The target is a dienelactone hydrolase family protein from Sinorhizobium.

Target sequence: MATVILFHSVYGLRPFERAVAERLAVAGHEVFTPDLYEGRVASSIDEGFAIKEEIGWRALCERAERAVAGLPADAVLGGFSMGAAVAASLWPKRPETAGVLFLHSIAEIPANARPGVPVQVHLADPDVFEPADEVTAWRSAAETTPIDLEVFTYAGAGHLYTDATLPDYDSEAAHLTWSRVERCLAAL

Starting minibinder: DLFEALLKLLDQGYVLFYRFEDPNGRLVMFFKNPDSTIRAIVIVDLDDPDFPFEVFRYPDDGWKI

Here is the predicted structure of the unmutated complex.
């Protein structure tokens, strides 16, 4: 059993994230899905950026920090695209995290990452929001850190391919993603 | 104006790497700069003849969707 934090994408907290949380809860985990947009949701990327800009990036990360302050120090840090960046922003302040899940996006690995901490990254390929040269550079940098890294790519899937409410959705890639996430969480 | 804002980004070393039109008639443009960790996102209202626009700047982690 792990305590798992999953931060939402630029679209806000939608039934999609709750469905993922329920899947992992059935697997025996305690899952938290903080609502960084305080009930607001977007139907498009530009609407999501407008909400994010209204809040401000620093304030959004501060909301995330407050939302998880009462959770175990070893809670898994995870998120979907923007949410992966939010998880990464907290990681330096939560170095005891049992594991990290970067879904749909690479994100920063802090200098104080615990040696051997499992990190799973799940990416569509190709993905205009995760250009291949940037992913390659990120992987090279990650190899110089002491983390236990797994990077999975899903050919032909859309950027947010786990989300069945979006045209990005790829059911085969999504199911494989969750199977791999569940295996990672079970091994903690 | 929009043209001057775009020229300023290019002069600073920014390169357009993605763009799309959203359902609300806006053009969304994503810029990266190989010499900076700051991304720029420009959103333009194409349906308004004055082309009102906004420029958002985020660190590499903050621009994600």
């Amino acid at each position: 059993m792990a305590t798992v934090i999953l931060f939402h994408s630029v679209y806000g907290l939608r039934p999609f994230e709750r469905a993922v949380a329920e899947r992992l809860a059935v697997a025996g985990h305690e899952v938290f899905t903080p609502d960084l947009y305080e009930g607001r949701v977007a139907s498009s990327i530009d609407e999501g950026f407008a909400i994010k800009e209204e809040i401000g990036w620093r304030a959004l990360c501060e909301r995330a920090e407050r939302a998880v302050a009462g959770l175990p120090a070893d809670a898994v840090l995870g998120g979907f695209s923007m949410g992966a960046a939010v998880a990464a922003s907290l990681w330096p302040k939560r170095p005891e995290t049992a594991g990290v899940l970067f879904l749909h996006s690479i994100a920063e690995i802090p200098a104080n990452a615990r040696p051997g901490v499992p990190v799973q990254v799940h990416l569509a390929d190709p993905d205009v929001f995760e250009p291949a040269d940037e992913v390659t550079a990120w992987r090279s940098a990650a190899e110089t850190t002491p983390i236990d890294l797994e990077v999975f790519t899903y050919a032909g899937a859309g950027h947010l391919y786990t989300d069945a409410t979006l045209p990005d959705y790829d059911s085969e890639a999504a199911h494989l993603t969750w199977s791999r996430v569940e295996r990672c969480l079970a091994a903690l | 104006d929009l043209f001057e804002a775009l020229l300023k980004l290019l002069d600073q070393g920014y390169v357009l790497f993605y763009r799309f039109e959203d359902p609300n008639g806006r053009l969304v443009m994503f810029f990266k700069n190989p010499d900076s960790t700051i991304r720029a996102i420009v959103i333009v209202d194409l349906d308004d003849p004055d082309f009102p626009f906004e420029v958002f700047r985020y660190p590499d982690d903050g621009w994600k969707i």

Every structure and binding outcome here is computed, not measured.

## Mutant 1

We put alanine in place of Phe30, which rests against the target's Phe49 and Phe129, and aspartate in place of Lys32, which salt-bridges its Asp133 and Glu134. The predicted interaction weakens, so we keep the starting design. The model cannot place this mutant reliably; lost aromatic packing and charge repulsion are both plausible causes.

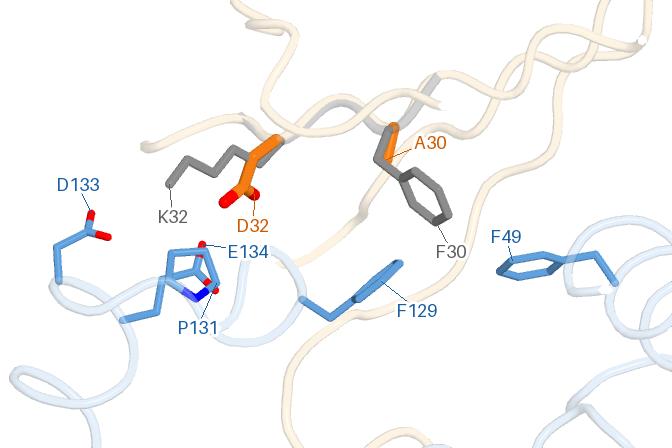
Ala30 and Asp32, overlaid on the earlier pose near Phe49, Phe129, Asp133 and Glu134, with old side chains gray, new ones orange and target residues blue. Dashes in these pictures mark polar contacts in a single prediction; some don't hold up in repeat predictions, and the text doesn't count them.

## Mutant 2

Next comes lysine in place of Arg26, which grazes the target's Asp46. This is predicted to make a better binder, and it becomes our working design. Lys26 lies against Asp46, perhaps fitting the same positive charge in more comfortably.

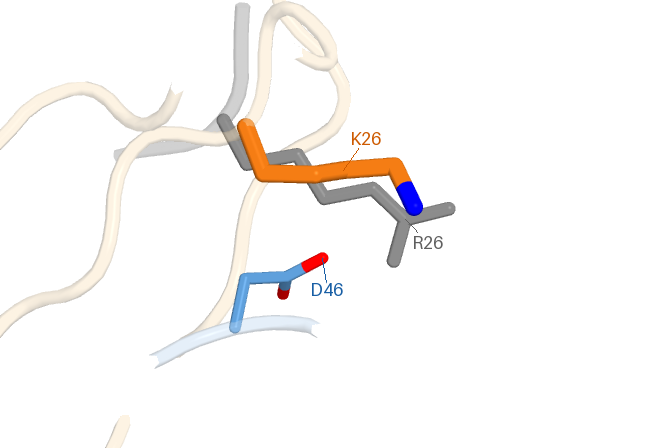
Lysine in place of Arg26, beside the target's Asp46.

## Mutant 3

Now try glutamate in place of Gly62, whose backbone hydrogen-bonds to the target's Lys52. The edit produces a predicted loss in binding and is dropped. That bond survives and Glu62 reaches the target's Trp57, so the contacts don't explain the loss.

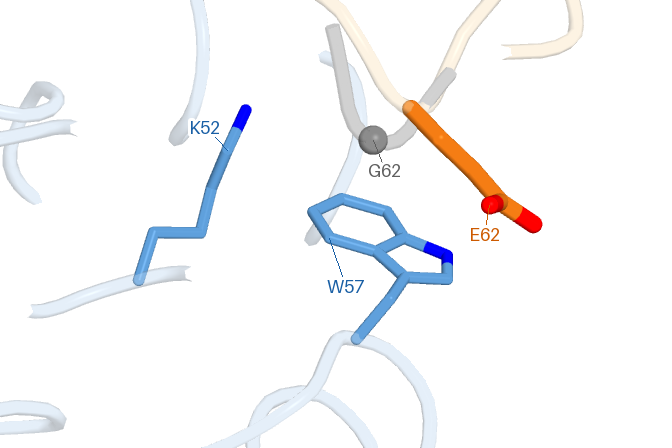
Glutamate in place of Gly62, with the target's Lys52 and Trp57.

## Mutant 4

Here asparagine goes in place of Asp22, uncomfortably near the target's like-charged Asp46, and valine in place of Arg39, which salt-bridges its Glu134. Basically, predicted binding goes nowhere, and neither edit stays. The binder's Asn22 and Asn24 gain hydrogen bonds to Asp46, while Val39 makes no lasting contact. Gain and loss may cancel.

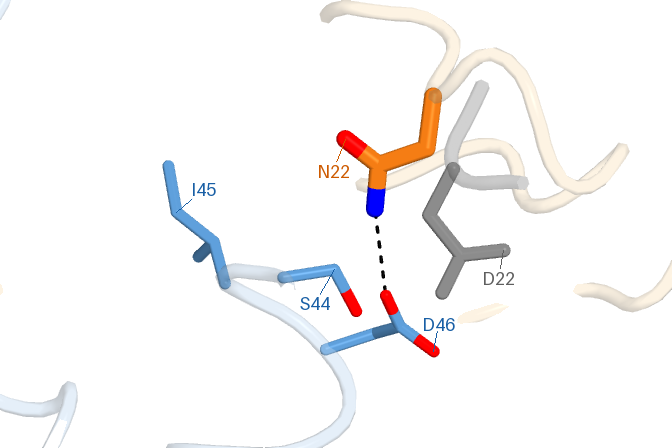
Asparagine in place of Asp22, near the target's Ser44, Ile45 and Asp46.

## Mutant 5

We put histidine in place of Tyr58, which touches the target's Phe49 and hydrogen-bonds to Glu53, and lysine in place of Ile65, nestled among its Val10, Ile45, Phe129 and His159. The modelled interaction is greatly weakened, and we discard both. No dependable pose emerges. Burying a charge in that largely nonpolar pocket could be costly, though either edit may be responsible.

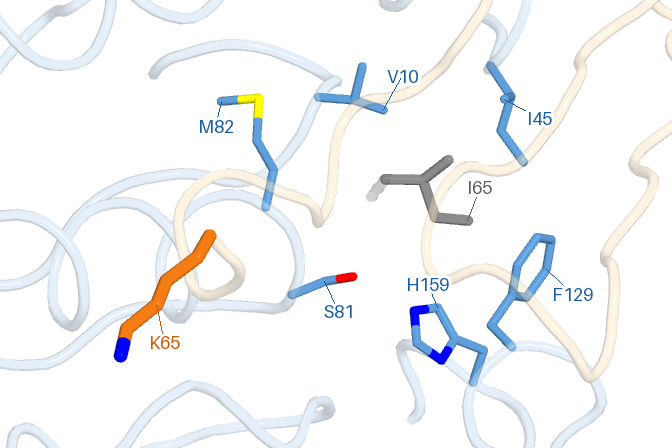
Lysine in place of Ile65, overlaid on the earlier pose among the target's Val10, Ile45, Phe129 and His159.

## Mutant 6

Take phenylalanine in place of Asn24, which brushes the target's Ser44, Asp46 and Glu47, with asparagine in place of Asp61, which touches its Ala85. The pair is predicted to make a far poorer binder and is rejected. Its placement is uncertain, though an aromatic ring may suit that polar patch badly.

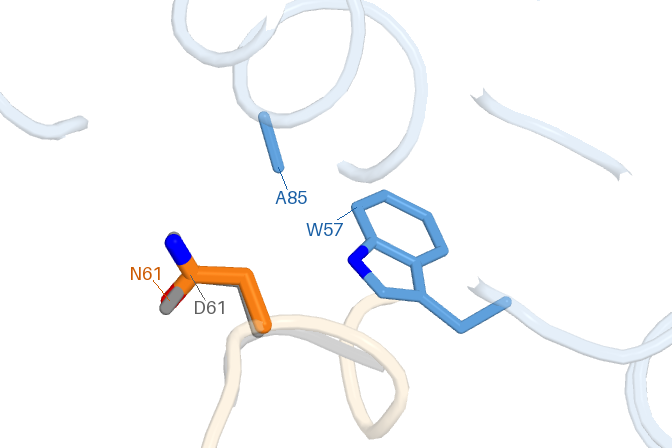
Asparagine in place of Asp61, near the target's Trp57 and Ala85.

## Mutant 7

Now we have arginine in place of Asp22, beside the target's Asp46, and glutamine in place of Trp63, which leans on its Phe129. Together they produce a large predicted loss, so neither stays. Without a trustworthy pose, we can only suspect that arginine's bulk or the missing tryptophan outweighs any charge attraction.

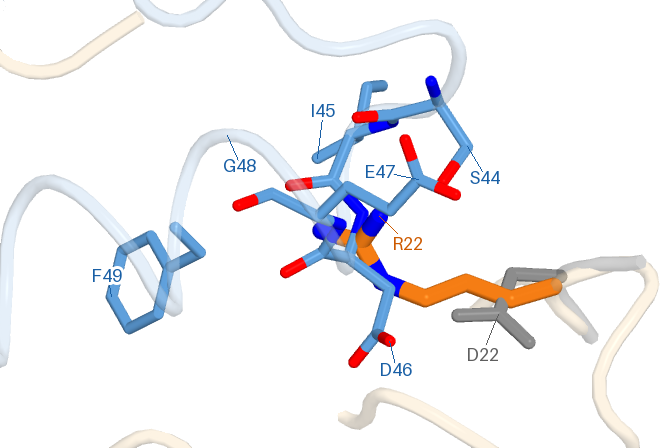
Arginine in place of Asp22, overlaid on the earlier pose near the target's Ile45, Asp46 and Glu47.

## Mutant 8

Consider glutamine in place of Tyr18, which covers the target's Val128 and Phe129, and tyrosine in place of Phe56, which touches its Glu53. These push predicted binding upward, and both join the working design. Gln18 keeps only Val128, while Tyr56 adds the target's Phe49. The binder's Phe17, Phe20 and Ile43 gain Pro131, Phe129 and Phe49 respectively, suggesting a snugger fit overall.

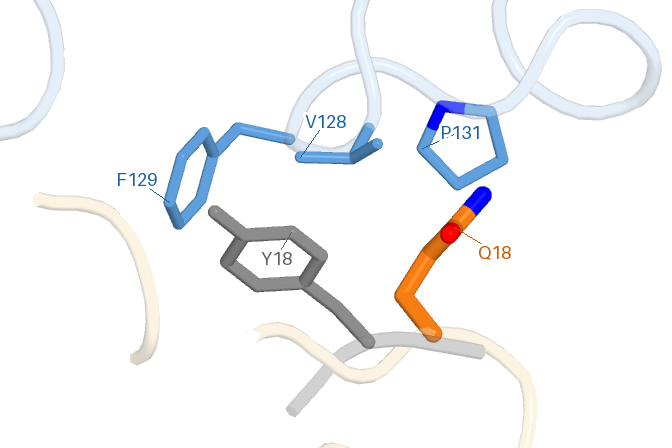
Glutamine in place of Tyr18, with the target's Val128, Phe129 and Pro131.

## Mutant 9

We pair glutamate in place of Gly62, bonded to the target's Lys52, with valine in place of Ile65, in the pocket by its Val10. The predicted interaction is much weaker, and both are dropped. Shorter Val65 no longer reaches the target's Ile45 or His159. Glu62 hydrogen-bonds to its Trp57, which the binder's Tyr58 and Pro59 cease to touch. Either change could matter.

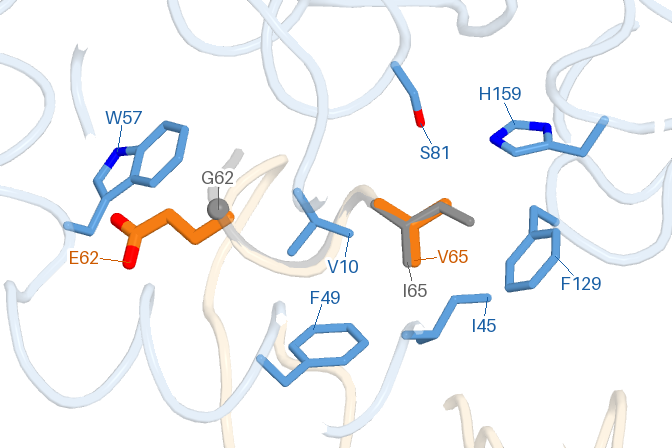
Valine in place of Ile65 and glutamate in place of Gly62, with the target's Val10, Ile45, Trp57 and His159.

## Mutant 10

Now glutamate alone goes in place of Gly62, that backbone partner of the target's Lys52. It is predicted to leave a far poorer binder, so glycine stays. Again Glu62 meets the target's Trp57 while the binder's Tyr58 and Pro59 lose it. This edit suffices without Val65, perhaps because the loop needs glycine's smallness or flexibility.

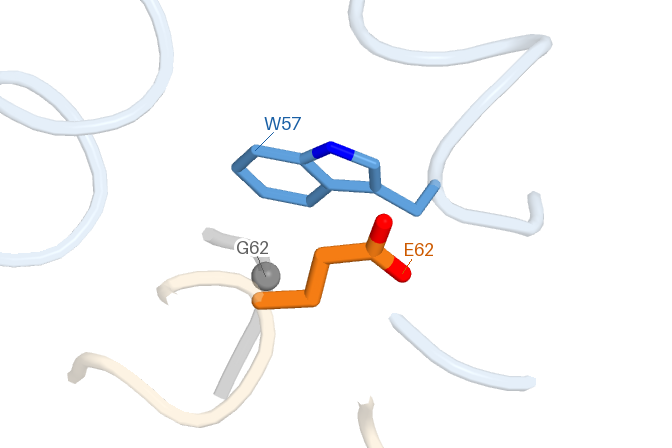
Glutamate in place of Gly62, against the target's Trp57.

## Mutant 11

We put histidine in place of Gln18, which touches the target's Val128, and serine in place of Asp61, now hydrogen-bonded to its Trp57 and salt-bridged to its Arg58. They produce a predicted gain, and both carry forward. Ser61 only skims Trp57 and Ala85, but His18 and the binder's Trp63 pick up the target's Phe129. Ring packing may outweigh the lost bridge.

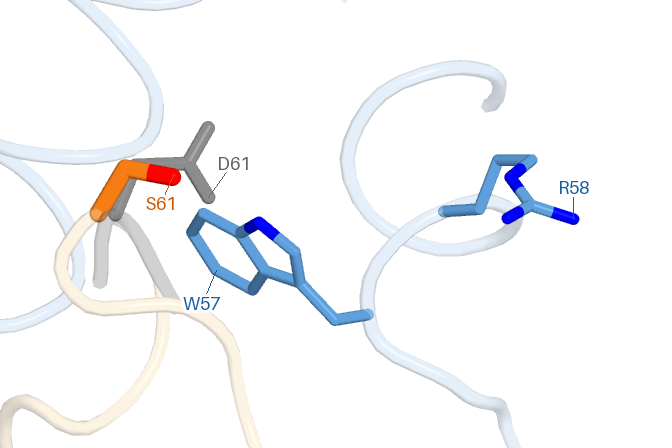
Serine in place of Asp61, near the target's Trp57 and Arg58.

## Mutant 12

Try tryptophan in place of His18, over the target's Val128 and Phe129, and lysine in place of Arg39, bridged to its Glu134. Predicted binding drops sharply, and we keep neither. Both new residues retain those partners, but the binder's Lys32 loses Glu134 and its Asn24 loses Ser44. A subtle shift in seating is possible, though the contacts explain little.

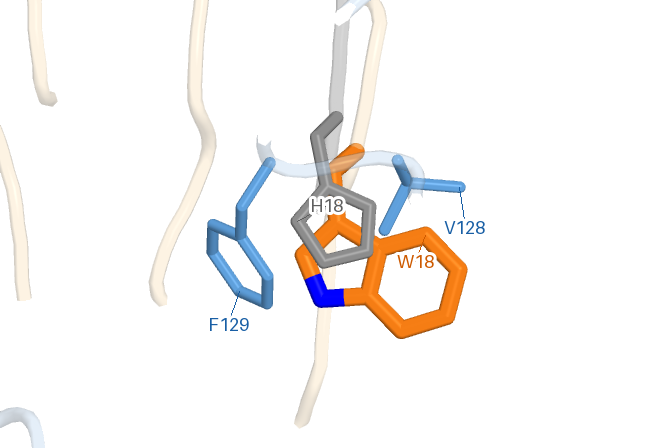
Tryptophan in place of His18, with the target's Val128 and Phe129.

## Mutant 13

Here valine goes in place of Ile41, which touches the target's Phe49, and asparagine in place of Tyr58, which contacts its Phe49, Lys52, Glu53 and Trp57. The computed interaction is greatly weakened, so both are dropped. No reliable pose results. Both edits shrink side chains around Phe49, probably leaving it poorly covered.

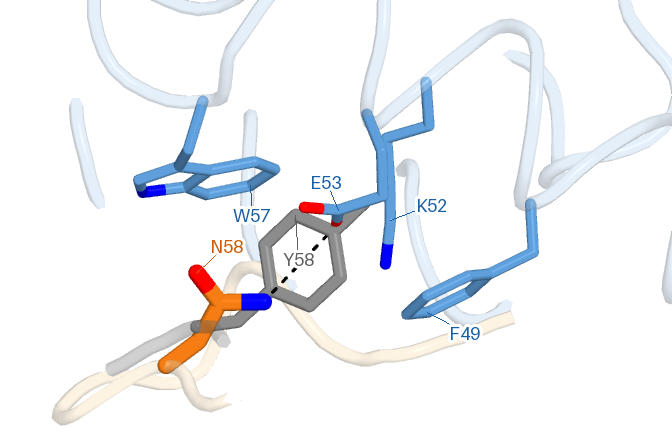
Asparagine in place of Tyr58, near the target's Phe49, Lys52, Glu53 and Trp57.

## Mutant 14

Next is isoleucine in place of Ser61, lightly touching the target's Trp57 and Ala85, with leucine in place of Ile65, in the Val10 pocket. We get a much poorer predicted binder and keep the working design. The pose is unresolved; the pocket may be sensitive to branching, or position 61 to bulk.

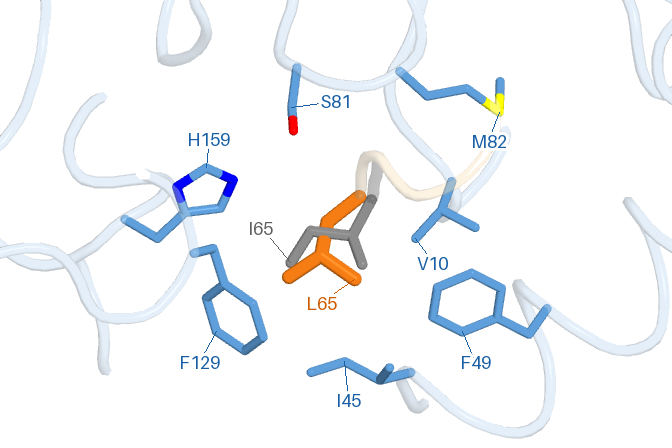
Leucine in place of Ile65, among the target's Val10, Ile45, Phe49, Phe129 and His159.

## Mutant 15

We put glutamine in place of Asp22, still near the target's Asp46, and arginine in place of Lys32, bridged to its Asp133 and Glu134. The pair produces a large predicted gain and enters the working design. Gln22 hydrogen-bonds to Asp46 and to the backbone of the target's Ile45 and Asp46. Arg32 keeps both bridges and lies against Glu134. Relieved repulsion and closer packing may both contribute.

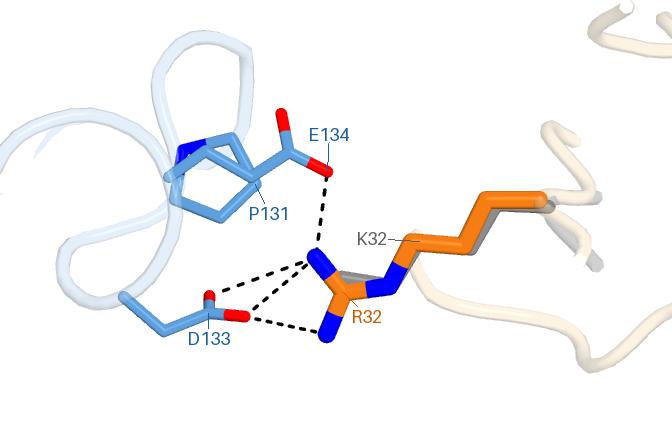
Arginine in place of Lys32, with the target's Pro131, Asp133 and Glu134.

## Mutant 16

Take glutamine in place of Phe17, resting on the target's Pro131, and methionine in place of Lys26, now salt-bridged to its Asp46. These push predicted binding far downward, and neither stays. Both still touch their partners, but the bridge disappears and the binder's Gln22 loses part of its hold on Asp46. The missing charge is a likely contributor.

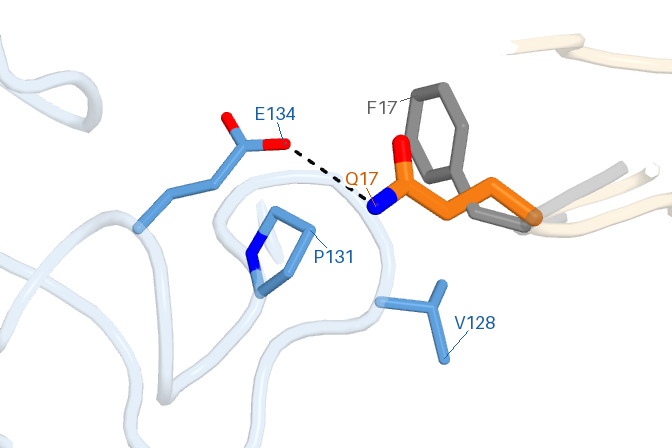
Glutamine in place of Phe17, near the target's Val128, Pro131 and Glu134.

## Mutant 17

Now serine goes in place of Val28, which scarcely reaches the target's Asp46. The predicted interaction weakens, so valine stays. Ser28 has no stable contact, the binder's Gln22 loosens from Asp46, and its Asn24 loses the target's Ser44. Valine, which favors strands, may hold these neighbors in position.

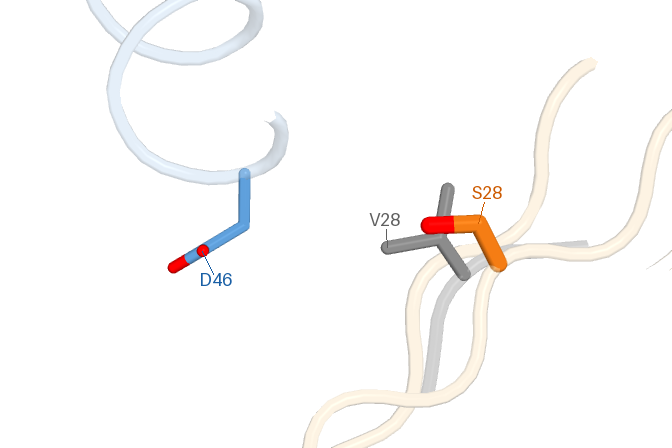
Serine in place of Val28, near the target's Asp46.

## What the target wants

The best design is mutant 15, predicted to bind far better than the start. It carries His18, Gln22, Lys26, Arg32, Tyr56 and Ser61.

Final sequence: DLFEALLKLLDQGYVLFHRFEQPNGKLVMFFRNPDSTIRAIVIVDLDDPDFPFEVYRYPDSGWKI

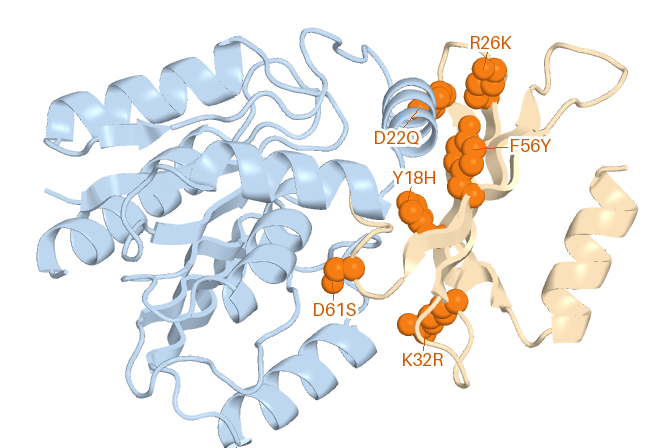
The final complex, with the target pale blue, the binder pale orange and side chains that differ from the start as orange spheres.

The predictions favor covering the target's Phe49 and Phe129 with rings and nonpolar side chains, here the binder's His18, Phe20, Phe30, Ile41, Ile43, Tyr56 and Tyr58. They favor keeping Ile65 in the pocket by the target's Val10, with glycine at binder position 62.

Around that core, they favor donors and positive charges facing the target's acids: Gln22, Asn24 and Lys26 at Asp46, supported by Val28; Arg32 at Asp133 and Glu134; and Arg39 at Glu134.

The clearest things to avoid are glutamate at binder position 62 and serine at 28, each tested alone. Paired edits also caution against acids facing acids, shrinking the cover over Phe49, replacing Ile65 and adding bulk at 18, though they cannot assign individual blame.